The starting design was an antibody Fv, modelled against the ribonuclease VapC from a Solirubrobacterales bacterium. Every statement about binding here rests on computed structures and outcomes, with nothing measured experimentally.

Target sequence: MTIVLDAWAVTALFGDEHAADRVERALEEEDAVVSWINLGESFYNAIRRRGRKAADAALRSLLPLVEAETPDPPLVLAAAALKAEHRLSYAGAFCVATAQRHRAPLWTGDPEIIALGDLVEVVDLR

Starting design: VH: EVQLVESGGGLVQPGGSLRLSCAASGFTLSDYAIHWVRQAPGKGLEWVASIRTSGGLISYADSVKGRFTISADTSKNTAYLQMNSLRAEDTAVYYCARGRKQPFRYIHGTAMDYWGQGTLVTVSS VL: DIQMTQSPSSLSASVGDRVTITCRASQSVGKRLAWYQQKPGSAPSLLIYSANYLQSGVPSRFSGSRSGTDFTLTISSLQPEDFATYYCQQYGRGGTYTFGQGTKVEIK

Predicted starting complex, target first:
Amino acid sequence: MTIVLDAWAVTALFGDEHAADRVERALEEEDAVVSWINLGESFYNAIRRRGRKAADAALRSLLPLVEAETPDPPLVLAAAALKAEHRLSYAGAFCVATAQRHRAPLWTGDPEIIALGDLVEVVDLR
Amino acid sequence: EVQLVESGGGLVQPGGSLRLSCAASGFTLSDYAIHWVRQAPGKGLEWVASIRTSGGLISYADSVKGRFTISADTSKNTAYLQMNSLRAEDTAVYYCARGRKQPFRYIHGTAMDYWGQGTLVTVSS
Amino acid sequence: DIQMTQSPSSLSASVGDRVTITCRASQSVGKRLAWYQQKPGSAPSLLIYSANYLQSGVPSRFSGSRSGTDFTLTISSLQPEDFATYYCQQYGRGGTYTFGQGTKVEIK
């Protein structure tokens, strides 16, 4: 089954948080998709917290396990429409648009995205 | 230098047993998955069994379940394949191979990045 | 029960040719697909893991791609040392490992 991860889920994977185990099991059991926009968000947070070398290593370990998608113009415009119509970040709009395109549940712990459960099916990782 | 060296192959009659060894050097065996893959003469590759000691993960191909047992002795940095009730169709070169390392506890499968030279098992009357 | 079907079973090509080998999975394996090269009398060696990631030390003329359950190994400019048999392999999906039947590449 296809699932979509946002930056919150990816970031949690590399912490010692309870959600890390849930995301890891999902990587084994499901077909995970993540937008490069949300990978970039997780990556810059990893740089800030642990430095470039650790961030590079984390990305190298994750990329073989996920479908990392570069948004095309229709997806960018879908994300922009979501940003205009709802209270969420632009980066958050990309993961919502990605989940809608795949007709797949969005795995997150971000309260803004969890609140949008009428737009996509949400798996709350909190 | 990463190396895997198989030993224990030979000629055996149908219904017999053999124990193959895979001696690892240049890495700590318990950090990696170890696989047995066989190749019948002139044929393609067939996965046989896998073990990852850190996590207790063991799996077998259906063709060998109940007859073969994979194990490891981490103090000797060596994996083993105990082969019982051997059949003519088990005749093959048996390779051991190492799975690529990754940091996740629950991710079971990886590609096989280093292979041994193989040891020949011949099962015939 | 995942089966991997390679095409073609063999091919002949000249040095410098672009060579393409395909592999089809009977069901979704995600990106969990590797390509191996095996030269006569030798053990296999890993070329590509996770569909399109080049193993360390493998020449850049090798590349992999995926479209759904169809996977492709490409050699952009065939070299004399590339005479070998190539195998695709799904790894760990459903707790099993499955090789394709192999593709023999012969130099004209």
């Amino acid at each position: 089954m296809t699932i979509v991860l946002d930056a919150w889920a990816v970031t949690a994977l590399f912490g010692d948080e309870h959600a890390a185990d849930r995301v890891e099991r999902a990587l084994e059991e499901e077909d995970a998709v993540v937008s490069w926009i949300n990978l970039g968000e997780s990556f810059y947070n990893a740089i800030r917290r642990r430095g470039r070398k650790a961030a590079d290593a984390a990305l190298r370990s994750l990329l073989p396990l996920v479908e990392a998608e570069t948004p095309d113009p229709p997806l960018v415009l879908a994300a922009a429409a979501l940003k205009a119509e709802h209270r969420l970040s632009y980066a958050g709009a990309f993961c919502v648009a990605t989940a809608q395109r795949h007709r797949a549940p969005l795995w997150t712990g971000d309260p803004e995205i969890i609140a949008l459960g009428d737009l996509v099916e949400v798996v709350d990782l909190r | 230098e990463v190396q895997l060296v198989e030993s224990g192959g030979g000629l055996v009659q149908p219904g017999g047993s053999l124990r193959l060894s895979c001696a690892a050097s240049g890495f700590t065996l318990s950090d990696y998955a170890i696989h047995w893959v066989r190749q019948a003469p002139g044929k393609g590759l067939e996965w046989v069994a896998s073990i990852r000691t850190s996590g207790g993960l063991i799996s077998y191909a259906d063709s060998v379940k109940g007859r073969f047992t994979i194990s490891a002795d981490t103090s000797k940095n060596t994996a083993y394949l105990q082969m019982n009730s051997l059949r003519a169709e088990d005749t093959a070169v048996y390779y051991c191979a190492r799975g690529r390392k990754q940091p996740f506890r629950y991710i079971h499968g990886t590609a096989m990045d280093y292979w041994g030279q193989g040891t020949l098992v011949t099962v015939s009357s | 029960d995942i089966q991997m079907t390679q095409s073609p079973s063999s091919l002949s090509a000249s040095v410098g040719d672009r060579v393409t080998i395909t592999c089809r999975a009977s069901q979704s394996v995600g990106k969990r697909l590797a390509w191996y090269q095996q030269k006569p009398g030798s053990a296999p060696s890993l070329l590509i893991y996770s569909a399109n990631y080049l193993q360390s030390g493998v020449p850049s003329r090798f590349s992999g791609s995926r479209s759904g359950t169809d996977f492709t190994l490409t050699i952009s400019s065939l070299q004399p040392e590339d005479f070998a048999t190539y195998y695709c392999q799904q790894y760990g999906r459903g707790g099993t490992y499955t090789f394709g039947q192999g593709t023999k590449v012969e130099i004209k």

Numbering runs sequentially along each chain; antibody residues are marked heavy or light, and unmarked residues belong to the target. CDR-H3 lay across a largely helical surface, with heavy F104 against L13, F14, E24, S61 and L65, and heavy residues 105 to 108 along the acidic stretch from D21 to E28. Light R32, R66 and R93 formed salt bridges with E28, E67 and D31, respectively, while light Y49, S50 and Y53 covered L63 and P64. This design was the first baseline, the best so far against which each step was compared.

## Step 1: light 32 and 93

The light R32S + R93H variant was predicted to associate far less readily than the baseline. It had no reliable pose. The arginines had paired with E28 and D31, and neither short serine nor mostly neutral histidine would be expected to replace those salt bridges.

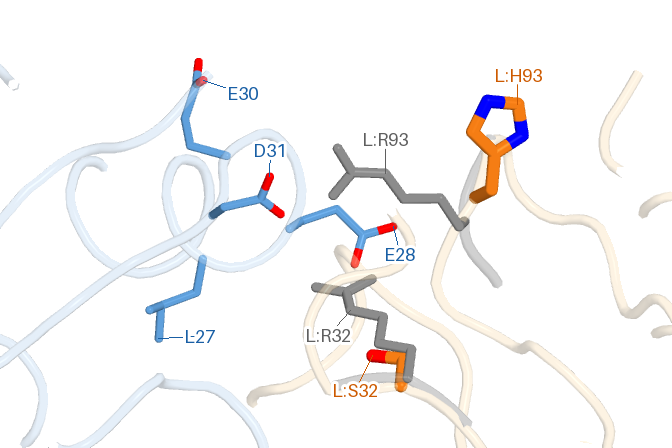
Light R32S + R93H on the baseline pose near L27, E28, E30 and D31, with old side chains gray, new ones orange and target residues blue. Dashes in these pictures mark polar contacts in a single prediction; the text counts only contacts that most of the models share.

## Step 2: heavy 104 to 106 and light 93

Heavy F104H + R105H + Y106R + light R93H severely compromised predicted affinity. No convincing complex emerged. A polar ring replaced phenylalanine in a largely hydrophobic patch, and the arginines paired with D21 and D31 were removed, but the four effects could not be separated.

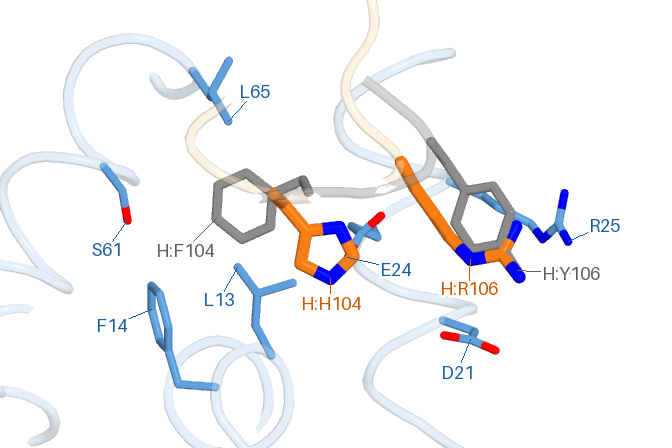
Heavy F104H + Y106R on the baseline pose near L13, F14, D21, E24 and R25.

## Step 3: light 31 and 32

With light K31N + R32D, computed affinity fell far below the baseline. The model could not place the antibody reliably. The lysine had hydrogen-bonded to the backbone of L63 and V66, while the new aspartate probably brought repulsion where arginine had attracted E28.

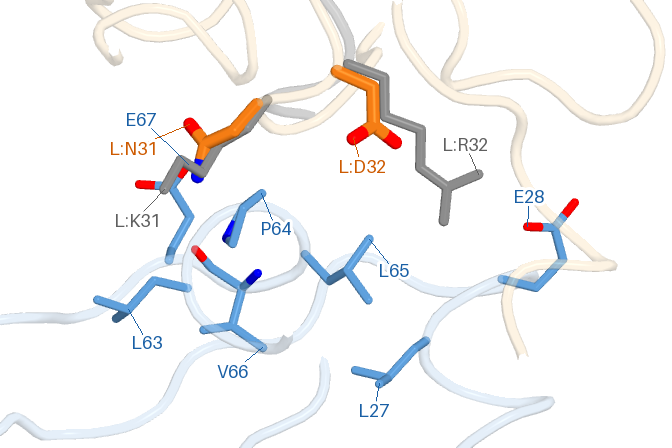
Light K31N + R32D on the baseline pose near L27, E28, L63 and V66.

## Step 4: heavy 104 and light 32, 50 and 53

Swapped into the baseline, heavy F104I + light R32Y + S50G + Y53F greatly impaired predicted binding. The pose was uncertain. Possible causes included losing the aromatic ring against L13 and F14, the charge facing E28, and the serine that hydrogen-bonded to the P64 backbone.

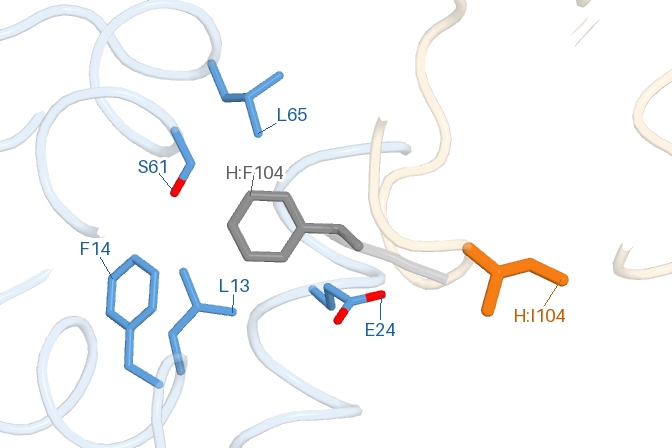
Heavy F104I on the baseline pose near L13, F14, E24, S61 and L65.

## Step 5: light 49 and 53

The light Y49R + Y53P variant was expected to bind much less readily than the baseline. No dependable pose was found. The tyrosines had rested on P64 and L63, a nonpolar surface that probably suited their rings better than a charged arginine or a small, backbone-constraining proline.

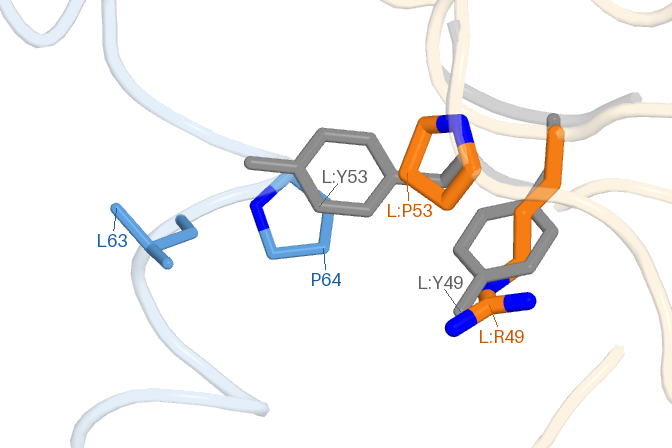
Light Y49R + Y53P on the baseline pose beside L63 and P64.

## Step 6: heavy 106 and light 31

Heavy Y106R + light K31L boosted predicted affinity, and both substitutions were carried forward. The arginine kept tyrosine's packing on D21, E24 and R25 and added a salt bridge to D21, although it lost the hydrogen bond to R25 and sat near that like charge. The leucine traded lysine's hydrogen bonds for packing on V66, and heavy H108 loosened from E28. Better matching of charge and hydrophobicity plausibly outweighed the losses. Heavy Y106R had also appeared in step 2, suggesting that its companions caused that decline.

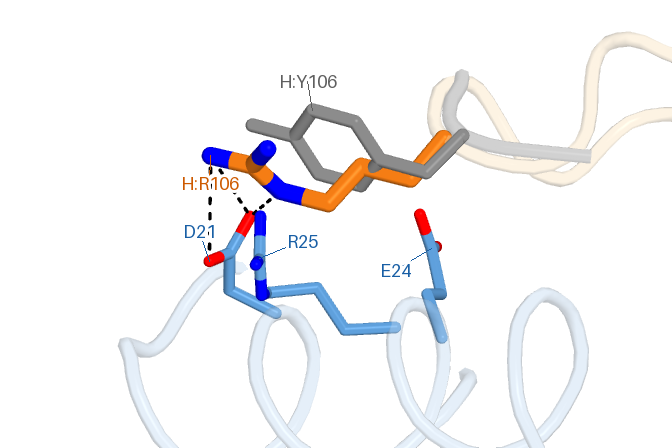
Heavy Y106R beside D21, E24 and R25.

## Step 7: heavy 103 and 108

With heavy P103V + H108L, modelled affinity improved again, and this variant became the baseline. Proline had only packed on S61, whereas valine, which has a backbone NH, made a main-chain hydrogen bond to it. The leucine's backbone bonded to E28, which histidine had scarcely reached. Heavy F104 gained packing on A58 and L62, and heavy R105 exchanged its bonds to D21 and E24 for a salt bridge with D16. The loop appeared to have settled into a better fit.

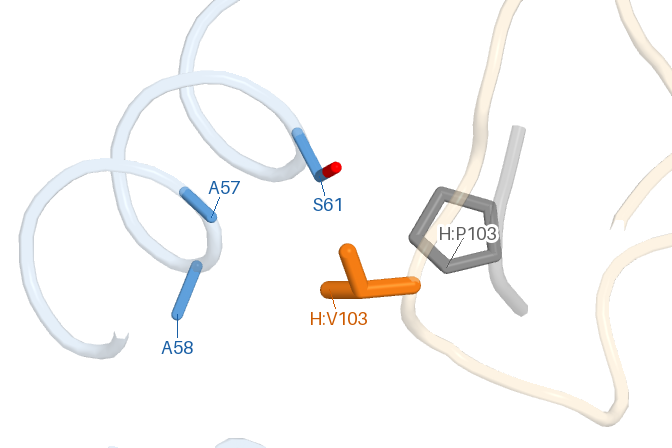
Heavy P103V beside A57, A58 and S61.

## Step 8: heavy 58 and 111, light 91 and 97

Introduced together, heavy I58T + A111P + light Y91T + Y97W strengthened predicted binding, and all four were kept. None of these CDR positions touched the target consistently before or after, so the contacts did not explain the gain. An effect on loop shape was possible.

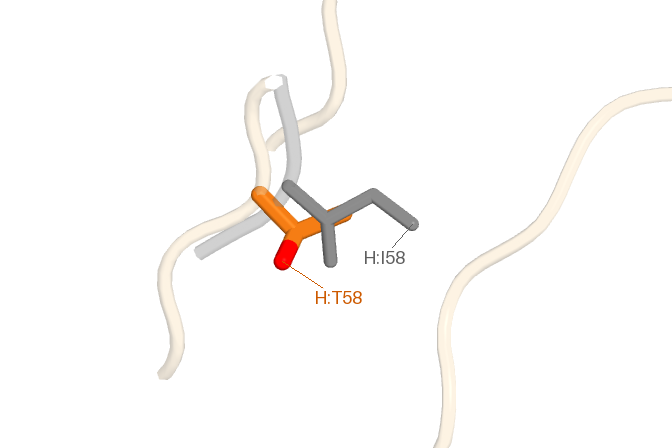
Heavy I58T, with no target residue close enough to be drawn.

## Step 9: heavy 108 and light 31

The heavy L108I + light L31F variant was predicted to associate far less readily than the baseline. Isoleucine lost the backbone hydrogen bond to E28, and phenylalanine kept leucine's contact with E67 but not V66. Heavy Q102, F104 and R106 also lost contacts with S61, A58 and D16, respectively. Both replacements were hydrophobic, so shape probably mattered, through branching near the backbone or the ring's bulk.

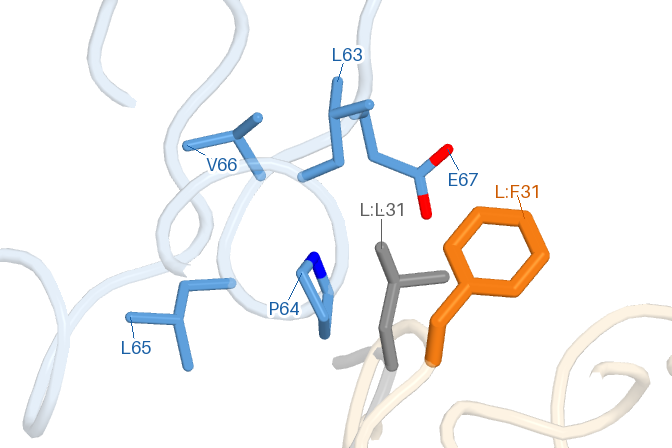
Light L31F beside target residues L63 to E67.

## Step 10: heavy 101 and light 96

Heavy K101E + light T96P reduced predicted affinity. Heavy residue 101 only grazed S61 in either form, and light residue 96 made no lasting contact. However, light R93 lost its hydrogen bonds to the backbone of E28 and E30, while light G94 gained one to E28. Proline may have reshaped CDR-L3, and added negative charge may have suited the acidic site poorly.

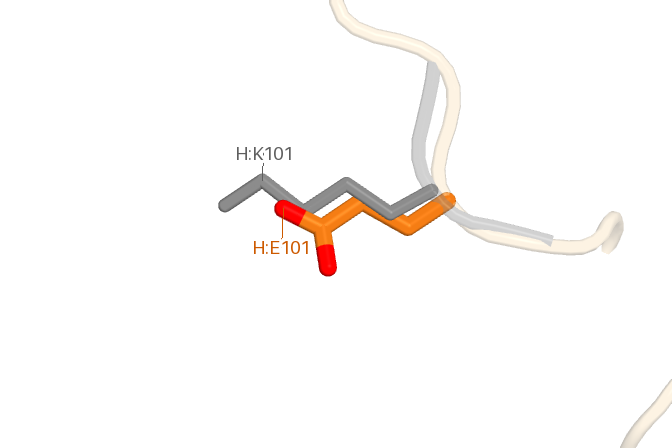
Heavy K101E, with no target residue near enough to be shown.

## Step 11: light 53 and 93

For light Y53W + R93K, computed affinity was diminished relative to the baseline. Tryptophan packed more closely on L63, but lysine barely reached the stretch where arginine had bonded to the E28 and E30 backbone and paired with D31. Light R32 took over those bonds and gave up its E28 salt bridge. Charge alone seemed insufficient at light 93, perhaps because arginine can donate hydrogen bonds over a wider span.

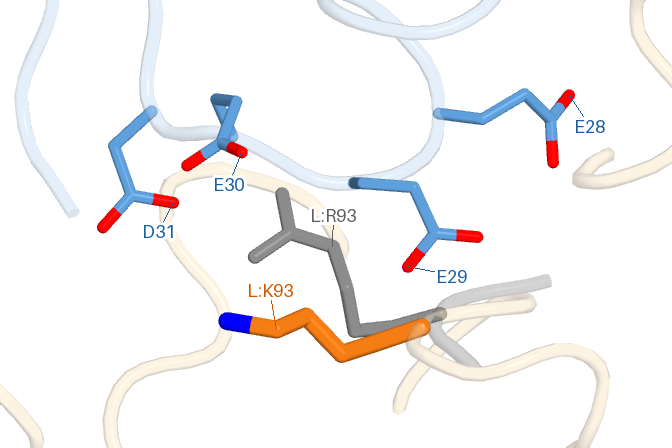
Light R93K beside E28, E29, E30 and D31.

## Step 12: light 30 and 50

Placed in the baseline, light G30D + S50K sharply impaired modelled binding. Where glycine had hardly met the target, aspartate sat close to D31 and E67, probably repelling both. Lysine still packed on P64 but moved serine's hydrogen bond from the P64 backbone to that of L63. Heavy F104 also lost packing on E24 and A58.

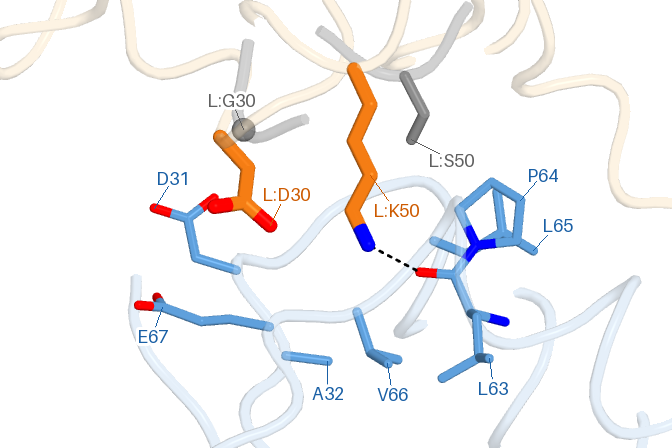
Light G30D + S50K near D31, L63, P64 and E67.

## Step 13: heavy 101 and light 31

The heavy K101Y + light L31D variant was expected to bind far less readily than the baseline. Its placement was unresolved. Leucine had packed on V66 and E67, so aspartate probably weakened that packing and introduced repulsion. The lysine had made little contact, although its charge may have helped.

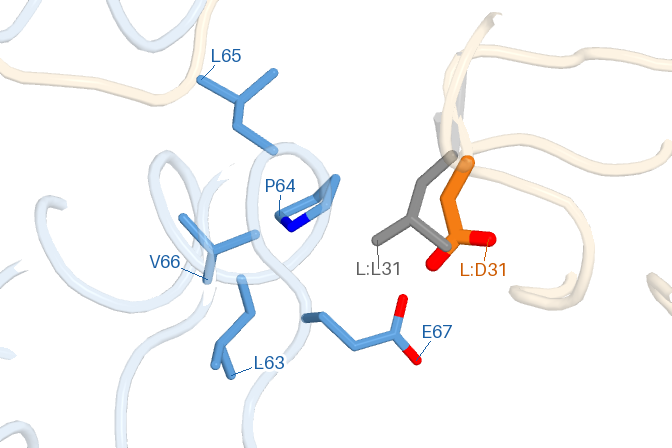
Light L31D on the baseline pose beside target residues L63 to E67.

## Step 14: heavy 104 and 108, light 50 and 93

Heavy F104W + L108H + light S50T + R93E greatly lowered predicted affinity. No trustworthy pose remained. Tryptophan may have crowded the patch around L13, F14 and L62, and glutamate reversed the charge facing D31. The other substitutions altered residues bonded to E28 and P64, so no single cause could be assigned.

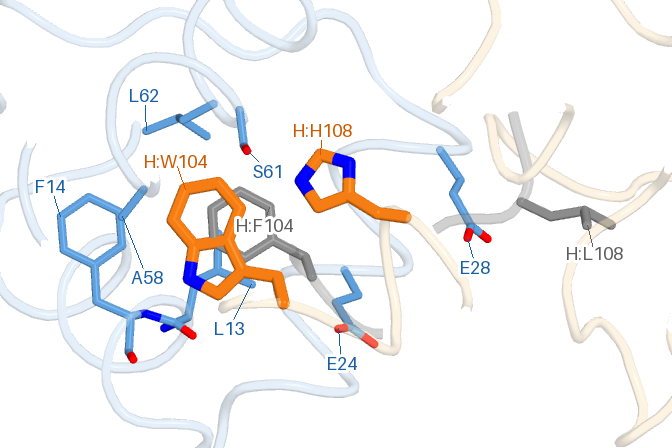
Heavy F104W + L108H near L13, F14, E28 and L62.

## Step 15: heavy 101 and light 93

With heavy K101I + light R93G, computed affinity dropped far below the baseline. The complex could not be modelled with confidence. Both substitutions removed positive charge, but the arginine, which had engaged E28 through D31, seemed a greater loss than the peripheral lysine.

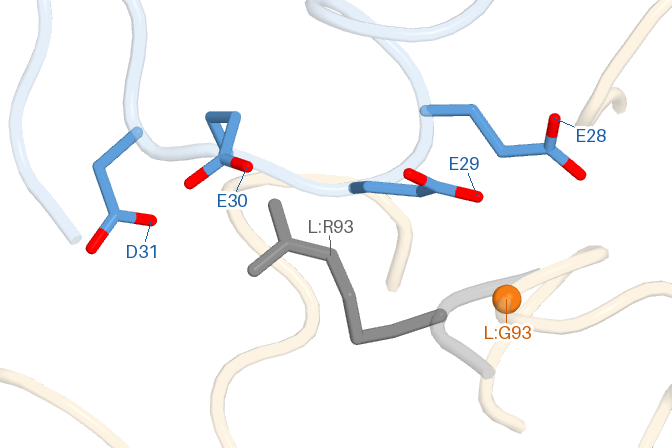
Light R93G beside E28, E29, E30 and D31.

## The final design and the target's preferences

The best design came from step 8 and combined heavy I58T + P103V + Y106R + H108L + A111P with light K31L + Y91T + Y97W. It had a confidently modelled interface and was predicted to bind far better than the start.

Final design: VH: EVQLVESGGGLVQPGGSLRLSCAASGFTLSDYAIHWVRQAPGKGLEWVASIRTSGGLTSYADSVKGRFTISADTSKNTAYLQMNSLRAEDTAVYYCARGRKQVFRRILGTPMDYWGQGTLVTVSS VL: DIQMTQSPSSLSASVGDRVTITCRASQSVGLRLAWYQQKPGSAPSLLIYSANYLQSGVPSRFSGSRSGTDFTLTISSLQPEDFATYYCQQTGRGGTWTFGQGTKVEIK

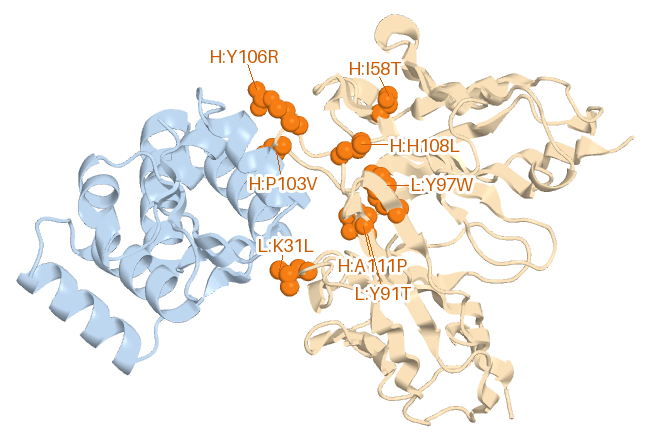
The final complex, with the target pale blue, the antibody pale orange and side chains that differ from the start as orange spheres.

Because substitutions were always combined, preferences at single positions remained inferences. The predictions favored a hydrophobic core, with heavy F104 against L13, F14, A58 and L62, and heavy I107 against L27 and L65. Around it they favored arginines facing acidic residues: heavy R105 and R106 toward D16, the latter also toward E24, and light R32, R66 and R93 toward E28, E67 and D31. Heavy V103 and L108 supplied backbone hydrogen bonds to S61 and E28, light L31 covered V66, and light Y49 and S50 met P64.

The predictions disfavored variants that placed acidic side chains at light 30, 31, 32 or 93, or that replaced heavy F104, light R32 or light R93. Even variants with similar replacements, such as lysine for arginine or isoleucine for leucine, fared worse, suggesting that this target needed a match in shape as well as in charge and hydrophobicity.